# Tuning a nanobody against an archaeal deaminase domain

The target is a CMP/dCMP-type deaminase domain-containing protein from a Candidatus Woesearchaeota archaeon.

Target sequence: MNSQTRWDLDYLALAKFWAERKSKDPSTQVGAVLVSPDNTQVILAYNGFPQGMDDNPVLYNNRNVKLSRTIHAELNAIILSRRDLRNYTIYTWPFPPCDKCALHVIQAGIKRVVALRPTLEQKKRWGAQFEIAYISFREADVVIKLYRGDEL

Starting nanobody, numbered sequentially along the chain: QVQLVESGGGVVQTGDSLMLSCTVSGHIHNPYAMGWFRQTPRKQREFVAAIRWKSGSTIYGNSVKGRFTVSRDNAKNMVYLRMNSLKPEDTAVYFCAVDLTSSDELSDPEIYAYWGQGTQVTVSS

Predicted structure:
């Protein structure tokens, strides 16, 4: 296993850990990790309501409220980093960025995306959005690297 | 809208050669790889060959190594499969597929985002 693969799997595990510990979404917990090119700066994020808003579990269990208030982990990572993200790598768990988040990743100047291959169930639900994201990444010359779930 | 269209299939005799081509339509720029797979009615889809788009490096399934050659034309967004020394066992529907992610396992059909509808190759004994 080369050094880059070891780093990639470690940061995916970190995204998983943060998602599972911090995200209050009862259906889909998502984590994102931003890493500087030299691996010295690491920023953790997860999907959820904006800081300062009421985050009572009752609100997360109300589907209409949850969907209207939830910021995706990727966008949270980008906004809350408060820094220049050019040439950073973003790690997302449990699946790749959707089509909309892919555009945010590209505009932020992030050059590498690392995630797990979507499961069959995830492809049935969101496969079209993932495929659009992949096309956008290739058009913008952003690398997307997918690992099998059993490598994590 | 992305579409992959295979062509060049047909009925040939044992020992013949045949060339398949695959055209990618739609807005796909700089894929990572293109692959060829084949399917018979009683078997799982089998990996045939793949080519990495940027480097041009190739890999082949064991059953076709030495007989088949995959190549590409970046300017035309086309990939080709030249099949030499055809055998009855090569009879199948042949599919091309495009990989949009950075993966080390080009023989795995699950990495490919889009697939063609296939072209029939039949090799008579």
């Amino acid at each position: 296993m080369n050094s880059q693969t070891r780093w990639d799997l470690d940061y995916l595990a970190l995204a998983k850990f943060w998602a599972e510990r911090k995200s209050k979404d009862p259906s889909t917990q998502v984590g994102a990790v931003l890493v500087s090119p030299d691996n010295t700066q690491v920023i953790l994020a997860y999907n959820g309501f904006p800081q300062g808003m009421d985050d009572n579990p009752v609100l997360y269990n109300n589907r209409n409220v949850k969907l209207s208030r939830t910021i995706h982990a990727e966008l949270n990572a980008i906004i809350l980093s408060r820094r220049d993200l050019r040439n950073y790598t973003i790690y997302t768990w449990p699946f790749p960025p959707c089509d909309k988040c892919a555009l945010h990743v590209i505009q932020a100047g992030i050059k590498r995306v690392v995630a797990l291959r979507p499961t069959l169930e995830q492809k049935k639900r969101w496969g079209a959005q993932f495929e659009i994201a992949y096309i956008s990444f290739r058009e913008a010359d952003v690398v997307i690297k997918l690992y099998r779930g059993d490598e994590l | 809208q992305v579409q992959l269209v295979e062509s060049g299939g047909g009925v040939v005799q044992t020992g013949d050669s045949l060339m398949l081509s695959c055209t990618v339509s739609g807005h796909i720029h700089n894929p990572y790889a293109m692959g060829w797979f084949r399917q018979t009615p009683r078997k799982q889809r089998e990996f045939v060959a793949a080519i990495r788009w940027k480097s041009g490096s190739t890999i082949y399934g064991n059953s076709v190594k030495g007989r088949f050659t995959v190549s590409r034309d970046n300017a035309k967004n086309m990939v080709y499969l030249r099949m030499n020394s055809l055998k009855p066992e090569d009879t199948a529907v042949y599919f091309c597929a495009v990989d949009l992610t950075s993966s080390d396992e080009l023989s795995d059909p699950e990495i490919y985002a889009y697939w063609g509808q296939g072209t029939q190759v039949t090799v008579s004994s």

All structures and binding effects here are computed, and none has been measured.

## CDR1 at the target's helix, CDR3 at its strand

The binder bearing tyrosine 32 to glutamine is predicted to fall far short of the reference, which for now is the starting design. Tyr32, in CDR1, rests against the target's Arg138 and hydrogen-bonds to it. With glutamine, the model finds no reliable binding position, so there are no new contacts to compare.

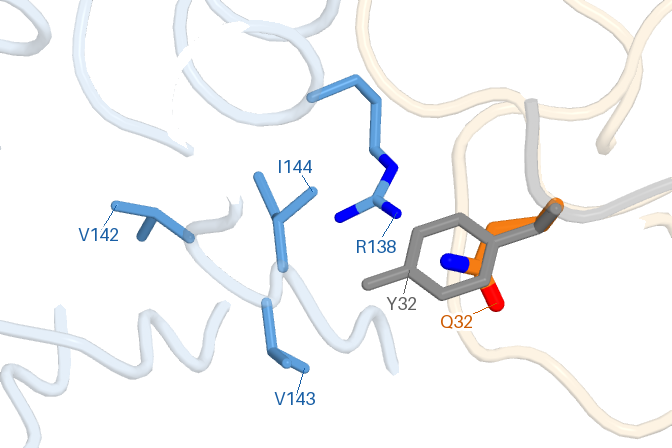
Tyrosine 32 to glutamine, overlaid on the earlier pose near target Arg138 and Val143, with the old side chain gray, the new one orange and target residues blue. The close-ups each come from a single predicted structure, whose polar contacts are dashed; some don't hold up in repeat predictions, and the text doesn't count them.

Tyrosine 32 to serine is a predicted loss for binding. The short serine only grazes target Arg138, and the binder's His29 comes away from target Glu139. In this version of CDR1, nothing seems to make up for the missing ring.

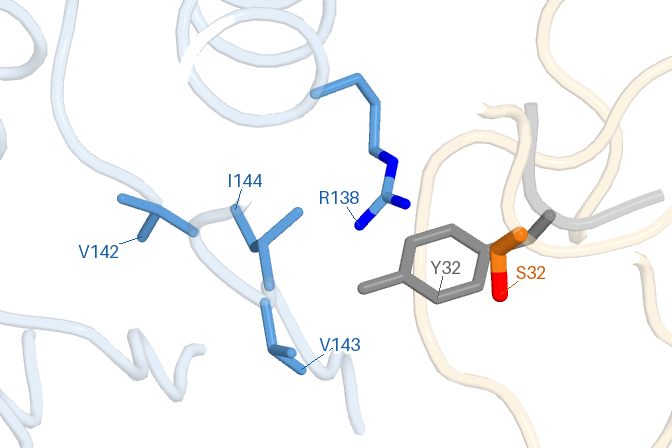
Tyrosine 32 to serine, near target Arg138 and Val143.

Swapping serine 102 to asparagine is expected to leave a much weaker binder. Ser102, in CDR3, lies against target Lys145 and pairs backbone to backbone with Ile144 on a target strand. The mutant has no convincing docked structure, perhaps because a larger side chain disturbs that close approach.

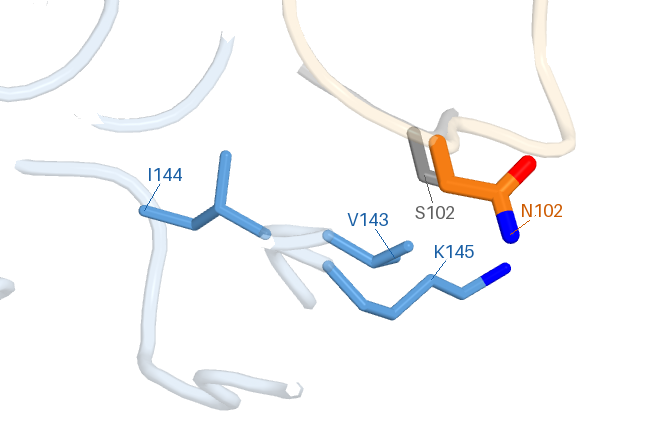
Serine 102 to asparagine, beside target Ile144 and Lys145.

## The far end of CDR3

The predicted effect of glutamate 110 to aspartate is that binding stays about the same. Glu110 only skims the target's Arg117 and Lys123, whereas aspartate forms salt bridges with both. Exposed ion pairs compete with water, which may explain why they add so little. Glu110 stays.

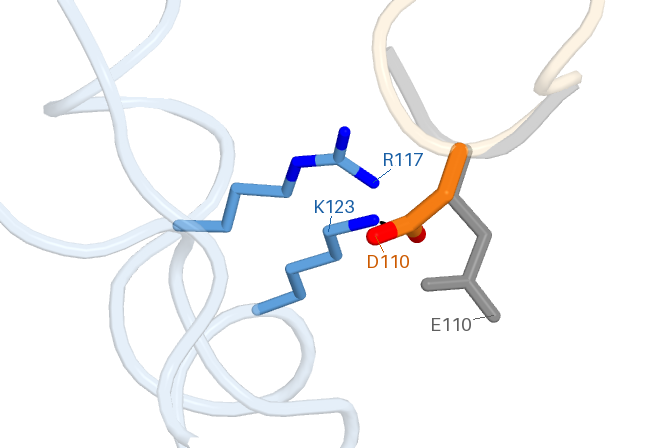
Glutamate 110 to aspartate, with target Arg117 and Lys123.

The mutant with tyrosine 114 to valine is predicted to match the reference. Tyrosine leans on the target helix at Glu131 and Ile135, while valine makes no lasting contact. The binder's Val2 reaches Ile135 instead, and its Ser102 gains a backbone hydrogen bond to target Lys145, possibly offsetting the loss. Tyr114 stays.

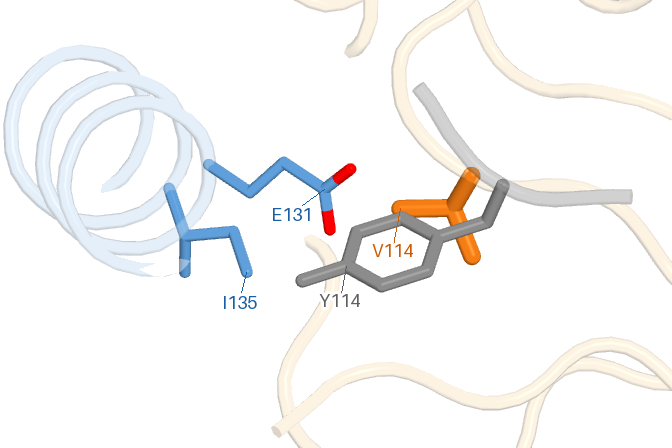
Tyrosine 114 to valine, with target Glu131 and Ile135.

Alanine 113 to leucine is a predicted gain for binding. Alanine hardly reaches target Glu131, but leucine is long enough to settle against it. In CDR1, Ile28 now meets target Ile135 and Asn30 hydrogen-bonds to target Asp141. The binder's Thr101 loses Tyr134 and Ile144, and its Glu105 loses Arg117, but better coverage of the helix seems to outweigh that. This mutant becomes the reference.

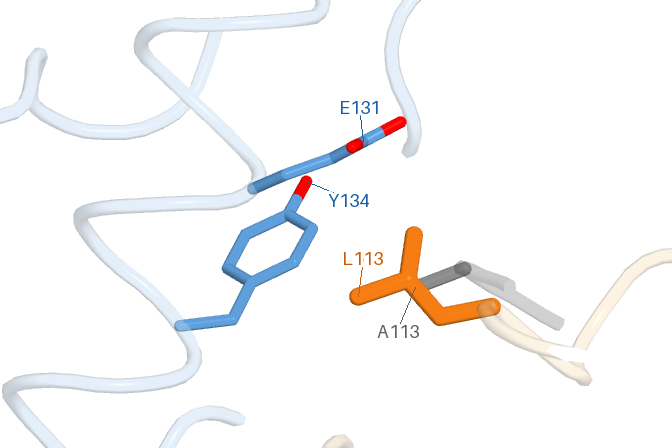
Alanine 113 to leucine, with target Glu131 and Tyr134.

## The helix face from Tyr134 to Glu139

Swapping asparagine 30 to tyrosine is expected to leave a weaker binder. Asn30 nestles against target Arg138, bonds to it through its own backbone, and hydrogen-bonds to target Asp141. Tyrosine keeps only the backbone bond, and the binder's Ile28 leaves Ile135. CDR3 regains contacts with target Ile144, Arg117 and Arg148, but these apparently cannot replace a well-fitted amide.

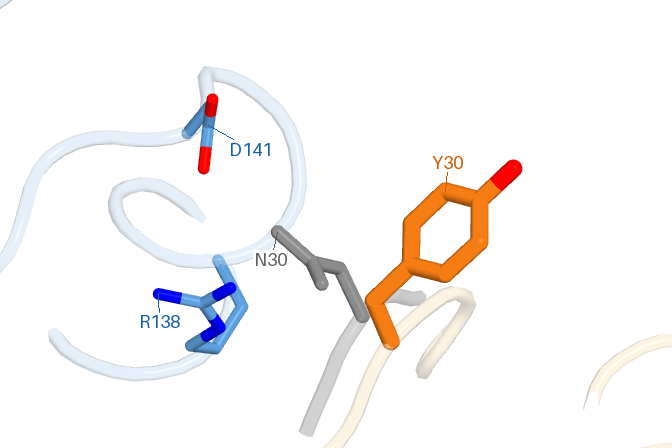
Asparagine 30 to tyrosine, with target Arg138 and Asp141.

The predicted effect of leucine 100 to tyrosine is weaker binding. Leu100, in CDR3, sits among the target's Tyr134, Ile135 and Arg138. Tyrosine loses Tyr134, and the binder's Ile28 again leaves Ile135, although its Glu105 gains salt bridges to Arg117 and Arg148. A branched aliphatic side chain probably fits this patch better than a long, flat ring.

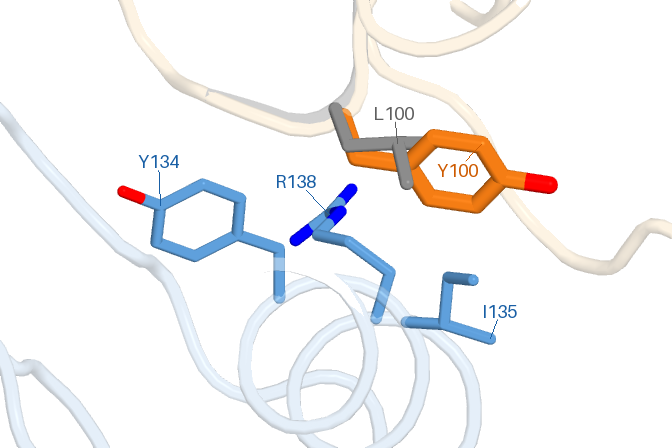
Leucine 100 to tyrosine, with target Tyr134, Ile135 and Arg138.

The binder bearing both tyrosine 32 to serine and leucine 113 to phenylalanine is predicted to underperform the reference. Serine gives up tyrosine's contact with target Val143 and most of that with Arg138, while phenylalanine trades target Glu131 for Tyr134. CDR1 also loses its hold on Ile135, Glu139 and Asp141. The serine swap was unfavorable alone, so phenylalanine's own effect is unclear.

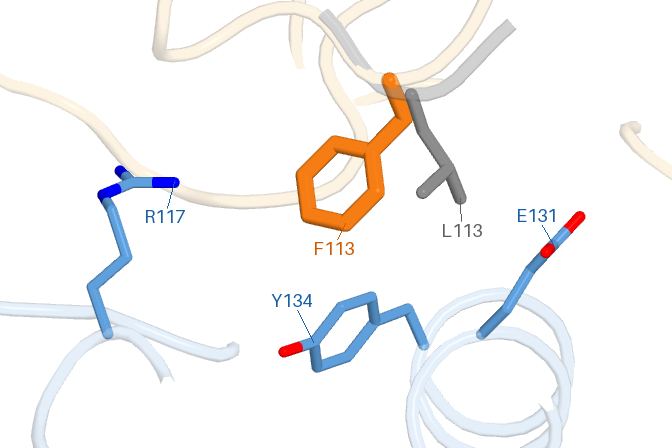
Leucine 113 to phenylalanine, with target Arg117, Glu131 and Tyr134.

Histidine 29 to lysine together with tyrosine 32 to aspartate is a predicted gain for binding. Lysine lies against target Glu139, as histidine did. Aspartate only brushes target Arg138 and drops the Val143 contact. In CDR3, Thr101 regains target Ile144 and Ser102 adds a backbone hydrogen bond to Lys145.

Each new charge is near an opposite one, which could help, but neither forms a salt bridge and neither swap can be credited alone. The ring at 32 is evidently replaceable in this combination. Both swaps enter the reference.

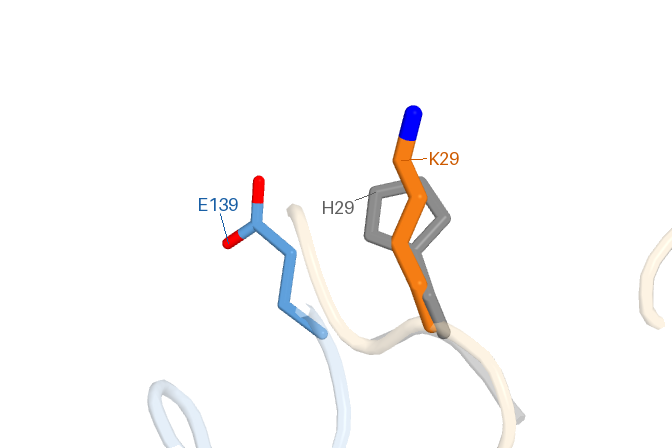
Histidine 29 to lysine, with target Glu139.

## CDR3 along the strand and beside Arg117

Swapping lysine 29 to tyrosine and serine 102 to glycine is expected to leave a much weaker binder. Tyrosine keeps the contact with target Glu139. Glycine keeps the backbone bond to target Lys145 but no longer lies against it or pairs with Ile144. The binder's Thr101 leaves Ile144 for Tyr134 and a backbone pairing with Leu146, its Glu105 gains Arg148, and its Asn30 loses Asp141. I suspect the flexible glycine lets the strand pairing slip, though the two swaps cannot be separated.

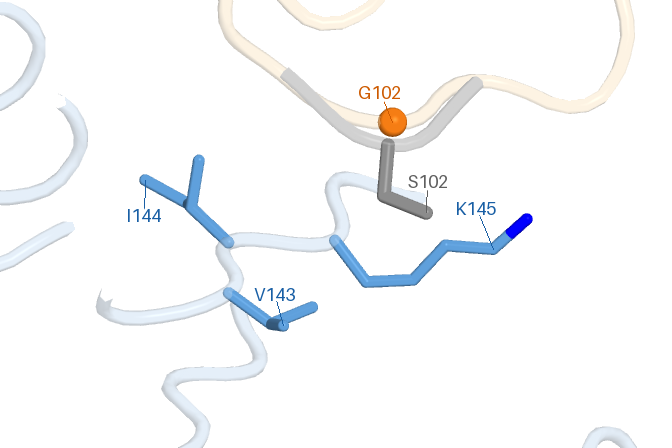
Serine 102 to glycine, beside target Ile144 and Lys145.

The computed effect of aspartate 99 to alanine is stronger binding. Neither side chain makes persistent contact with the target, so the benefit is presumably indirect, perhaps through the shape of CDR3. The binder's Ser102 exchanges its bond to target Lys145 for backbone pairing with Leu146, while keeping Ile144. Nearby, Thr101 regains target Tyr134 and Glu105 regains its Arg117 salt bridge. Ala99 joins the reference.

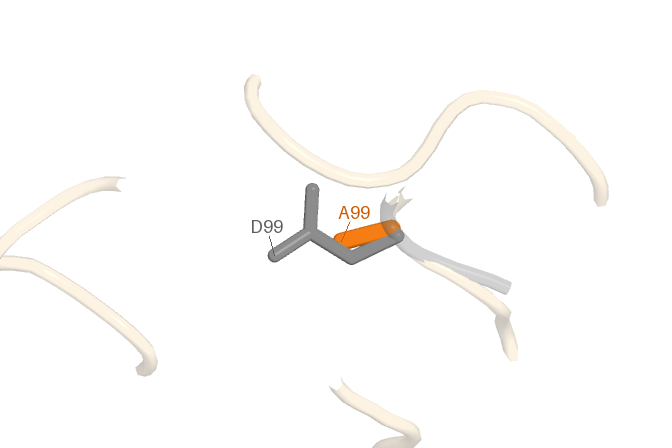
Aspartate 99 to alanine, with no target residue close enough to draw.

The mutant with aspartate 108 to glutamate is predicted to perform like the reference. Either acid forms a salt bridge with target Arg117, although with glutamate the binder's Glu105 loses its own bridge there. Chain length seems to matter little here, and Asp108 stays.

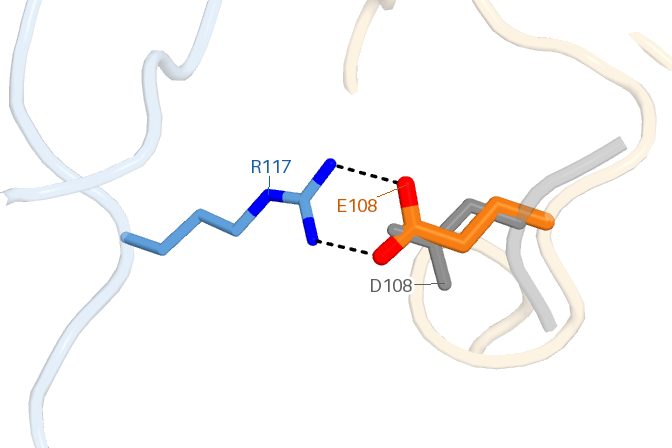
Aspartate 108 to glutamate, with target Arg117.

Serine 102 to proline is a large predicted loss for binding. Serine now pairs with the backbone of both Ile144 and Leu146 on the target, and the proline mutant cannot be docked reliably. Proline has no backbone NH to donate and restricts the chain's shape, so it is a poor candidate for strand pairing.

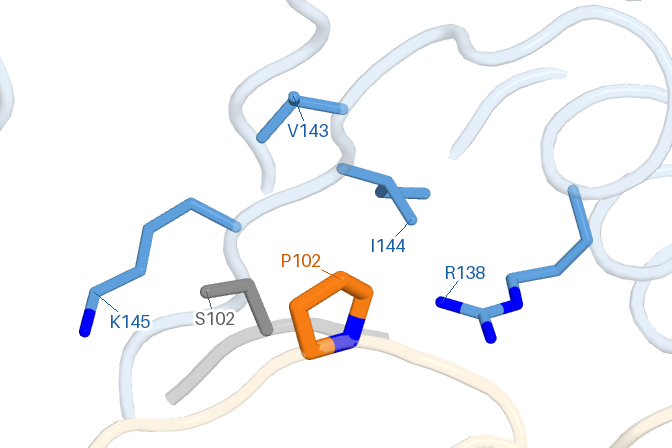
Serine 102 to proline, near target Val143, Ile144 and Lys145.

## Around Arg138 and its neighbors

Swapping aspartate 32 to glycine is expected to leave a far weaker binder. Asp32 makes only glancing contact with target Arg138, yet the mutant has no dependable bound arrangement. Direct contacts do not explain so large a drop. Aspartate may help shape CDR1 or attract the arginine from a distance.

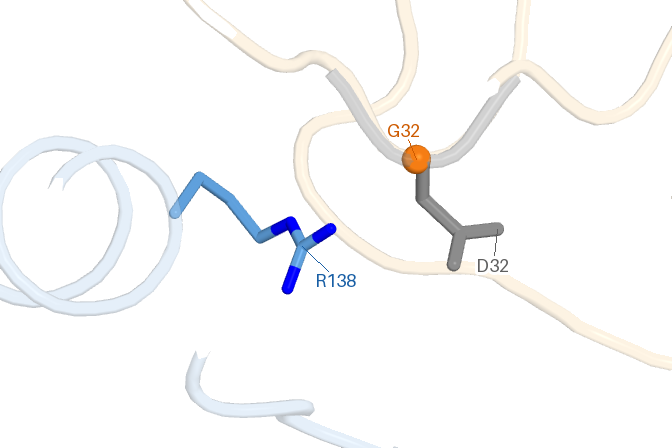
Aspartate 32 to glycine, overlaid on the earlier pose near target Arg138.

On the present reference, the predicted effect of leucine 100 to tyrosine is much weaker binding. Leucine still contacts target Tyr134, Ile135 and Arg138, and this time tyrosine yields no trustworthy complex. Seeing a penalty in two backgrounds strengthens the case that the ring fits poorly.

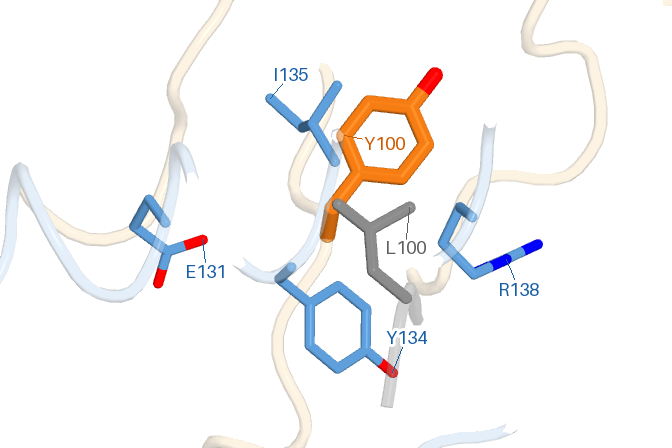
Leucine 100 to tyrosine, with target Glu131, Tyr134, Ile135 and Arg138.

The binder bearing asparagine 30 to leucine and tyrosine 114 to alanine is predicted to do far worse than the reference. Leucine keeps the bond from its own backbone to target Arg138 but loses asparagine's other contacts with Arg138 and Asp141. Alanine loses tyrosine's hydrogen bond to target Glu131. The binder's Ile28 also leaves Ile135, while its Glu105 gains contact with Arg148. The earlier single swaps make position 30 the likelier cause, but both may contribute.

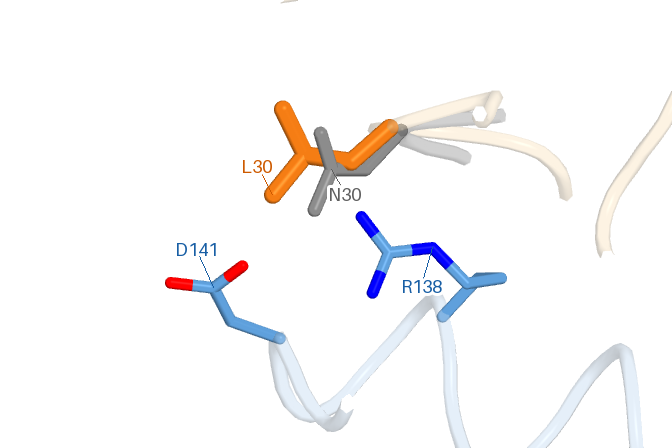
Asparagine 30 to leucine, with target Arg138 and Asp141.

Lysine 29 to alanine is predicted to be binding-neutral. Both residues only skim target Arg138 and Glu139 here, and in the mutant the binder's His27 picks up a hydrogen bond to Glu139. The positive charge at 29 therefore looks dispensable in this background. The reference keeps Lys29.

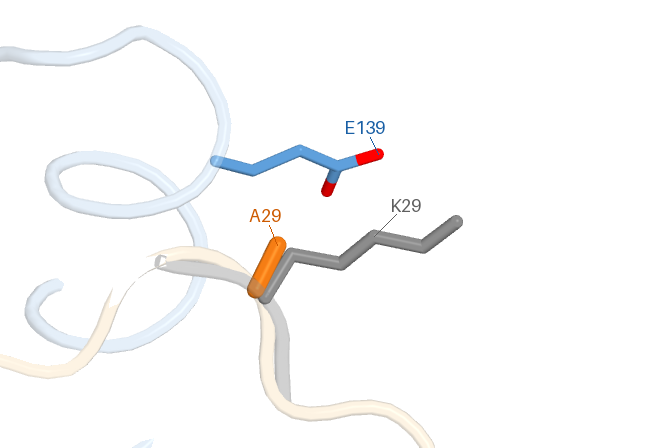
Lysine 29 to alanine, with target Glu139.

## What this target wants

The best design overall carries histidine 29 to lysine, tyrosine 32 to aspartate, aspartate 99 to alanine and alanine 113 to leucine. It is predicted to bind far better than the start, with a confidently modelled interface.

Final sequence: QVQLVESGGGVVQTGDSLMLSCTVSGHIKNPDAMGWFRQTPRKQREFVAAIRWKSGSTIYGNSVKGRFTVSRDNAKNMVYLRMNSLKPEDTAVYFCAVALTSSDELSDPEIYLYWGQGTQVTVSS

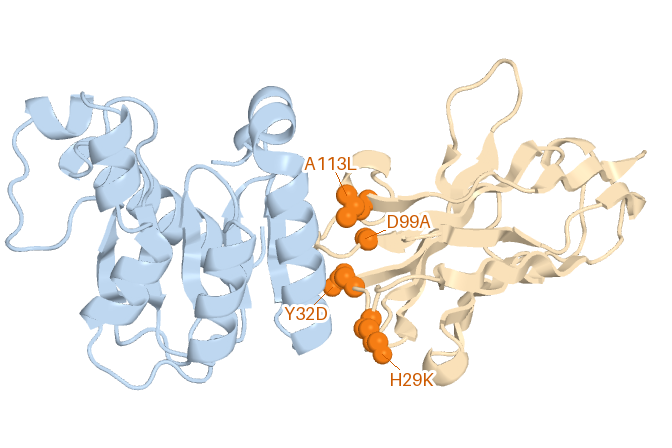
The final complex, with the target pale blue, the binder pale orange and side chains that differ from the start as orange spheres.

On the target's helix, the predictions favor aliphatic side chains from the binder: Leu100 among Tyr134, Ile135 and Arg138, Ile28 against Ile135, and Leu113 against Glu131. They also favor a compact amide at binder position 30, hydrogen-bonding to target Arg138 and Asp141.

Along the target's strand, they favor Ser102, pairing with the Ile144 and Leu146 backbone beside Thr101, with alanine at 99 as indirect support. The binder's acidic residues complement the basic rim, with Asp104 meeting target Lys145, Glu105 meeting Arg117 and Arg148, and Asp108 and Glu110 meeting Arg117. The binder's Lys54 adds a salt bridge to target Asp141.

Binder positions 29, 108, 110 and 114 each tolerate a substitution. Position 32 is more particular, with aspartate favored as tested alongside Lys29. The predictions argue against tyrosine at 30 or 100, against glutamine, serine or glycine at 32, and against replacing Ser102.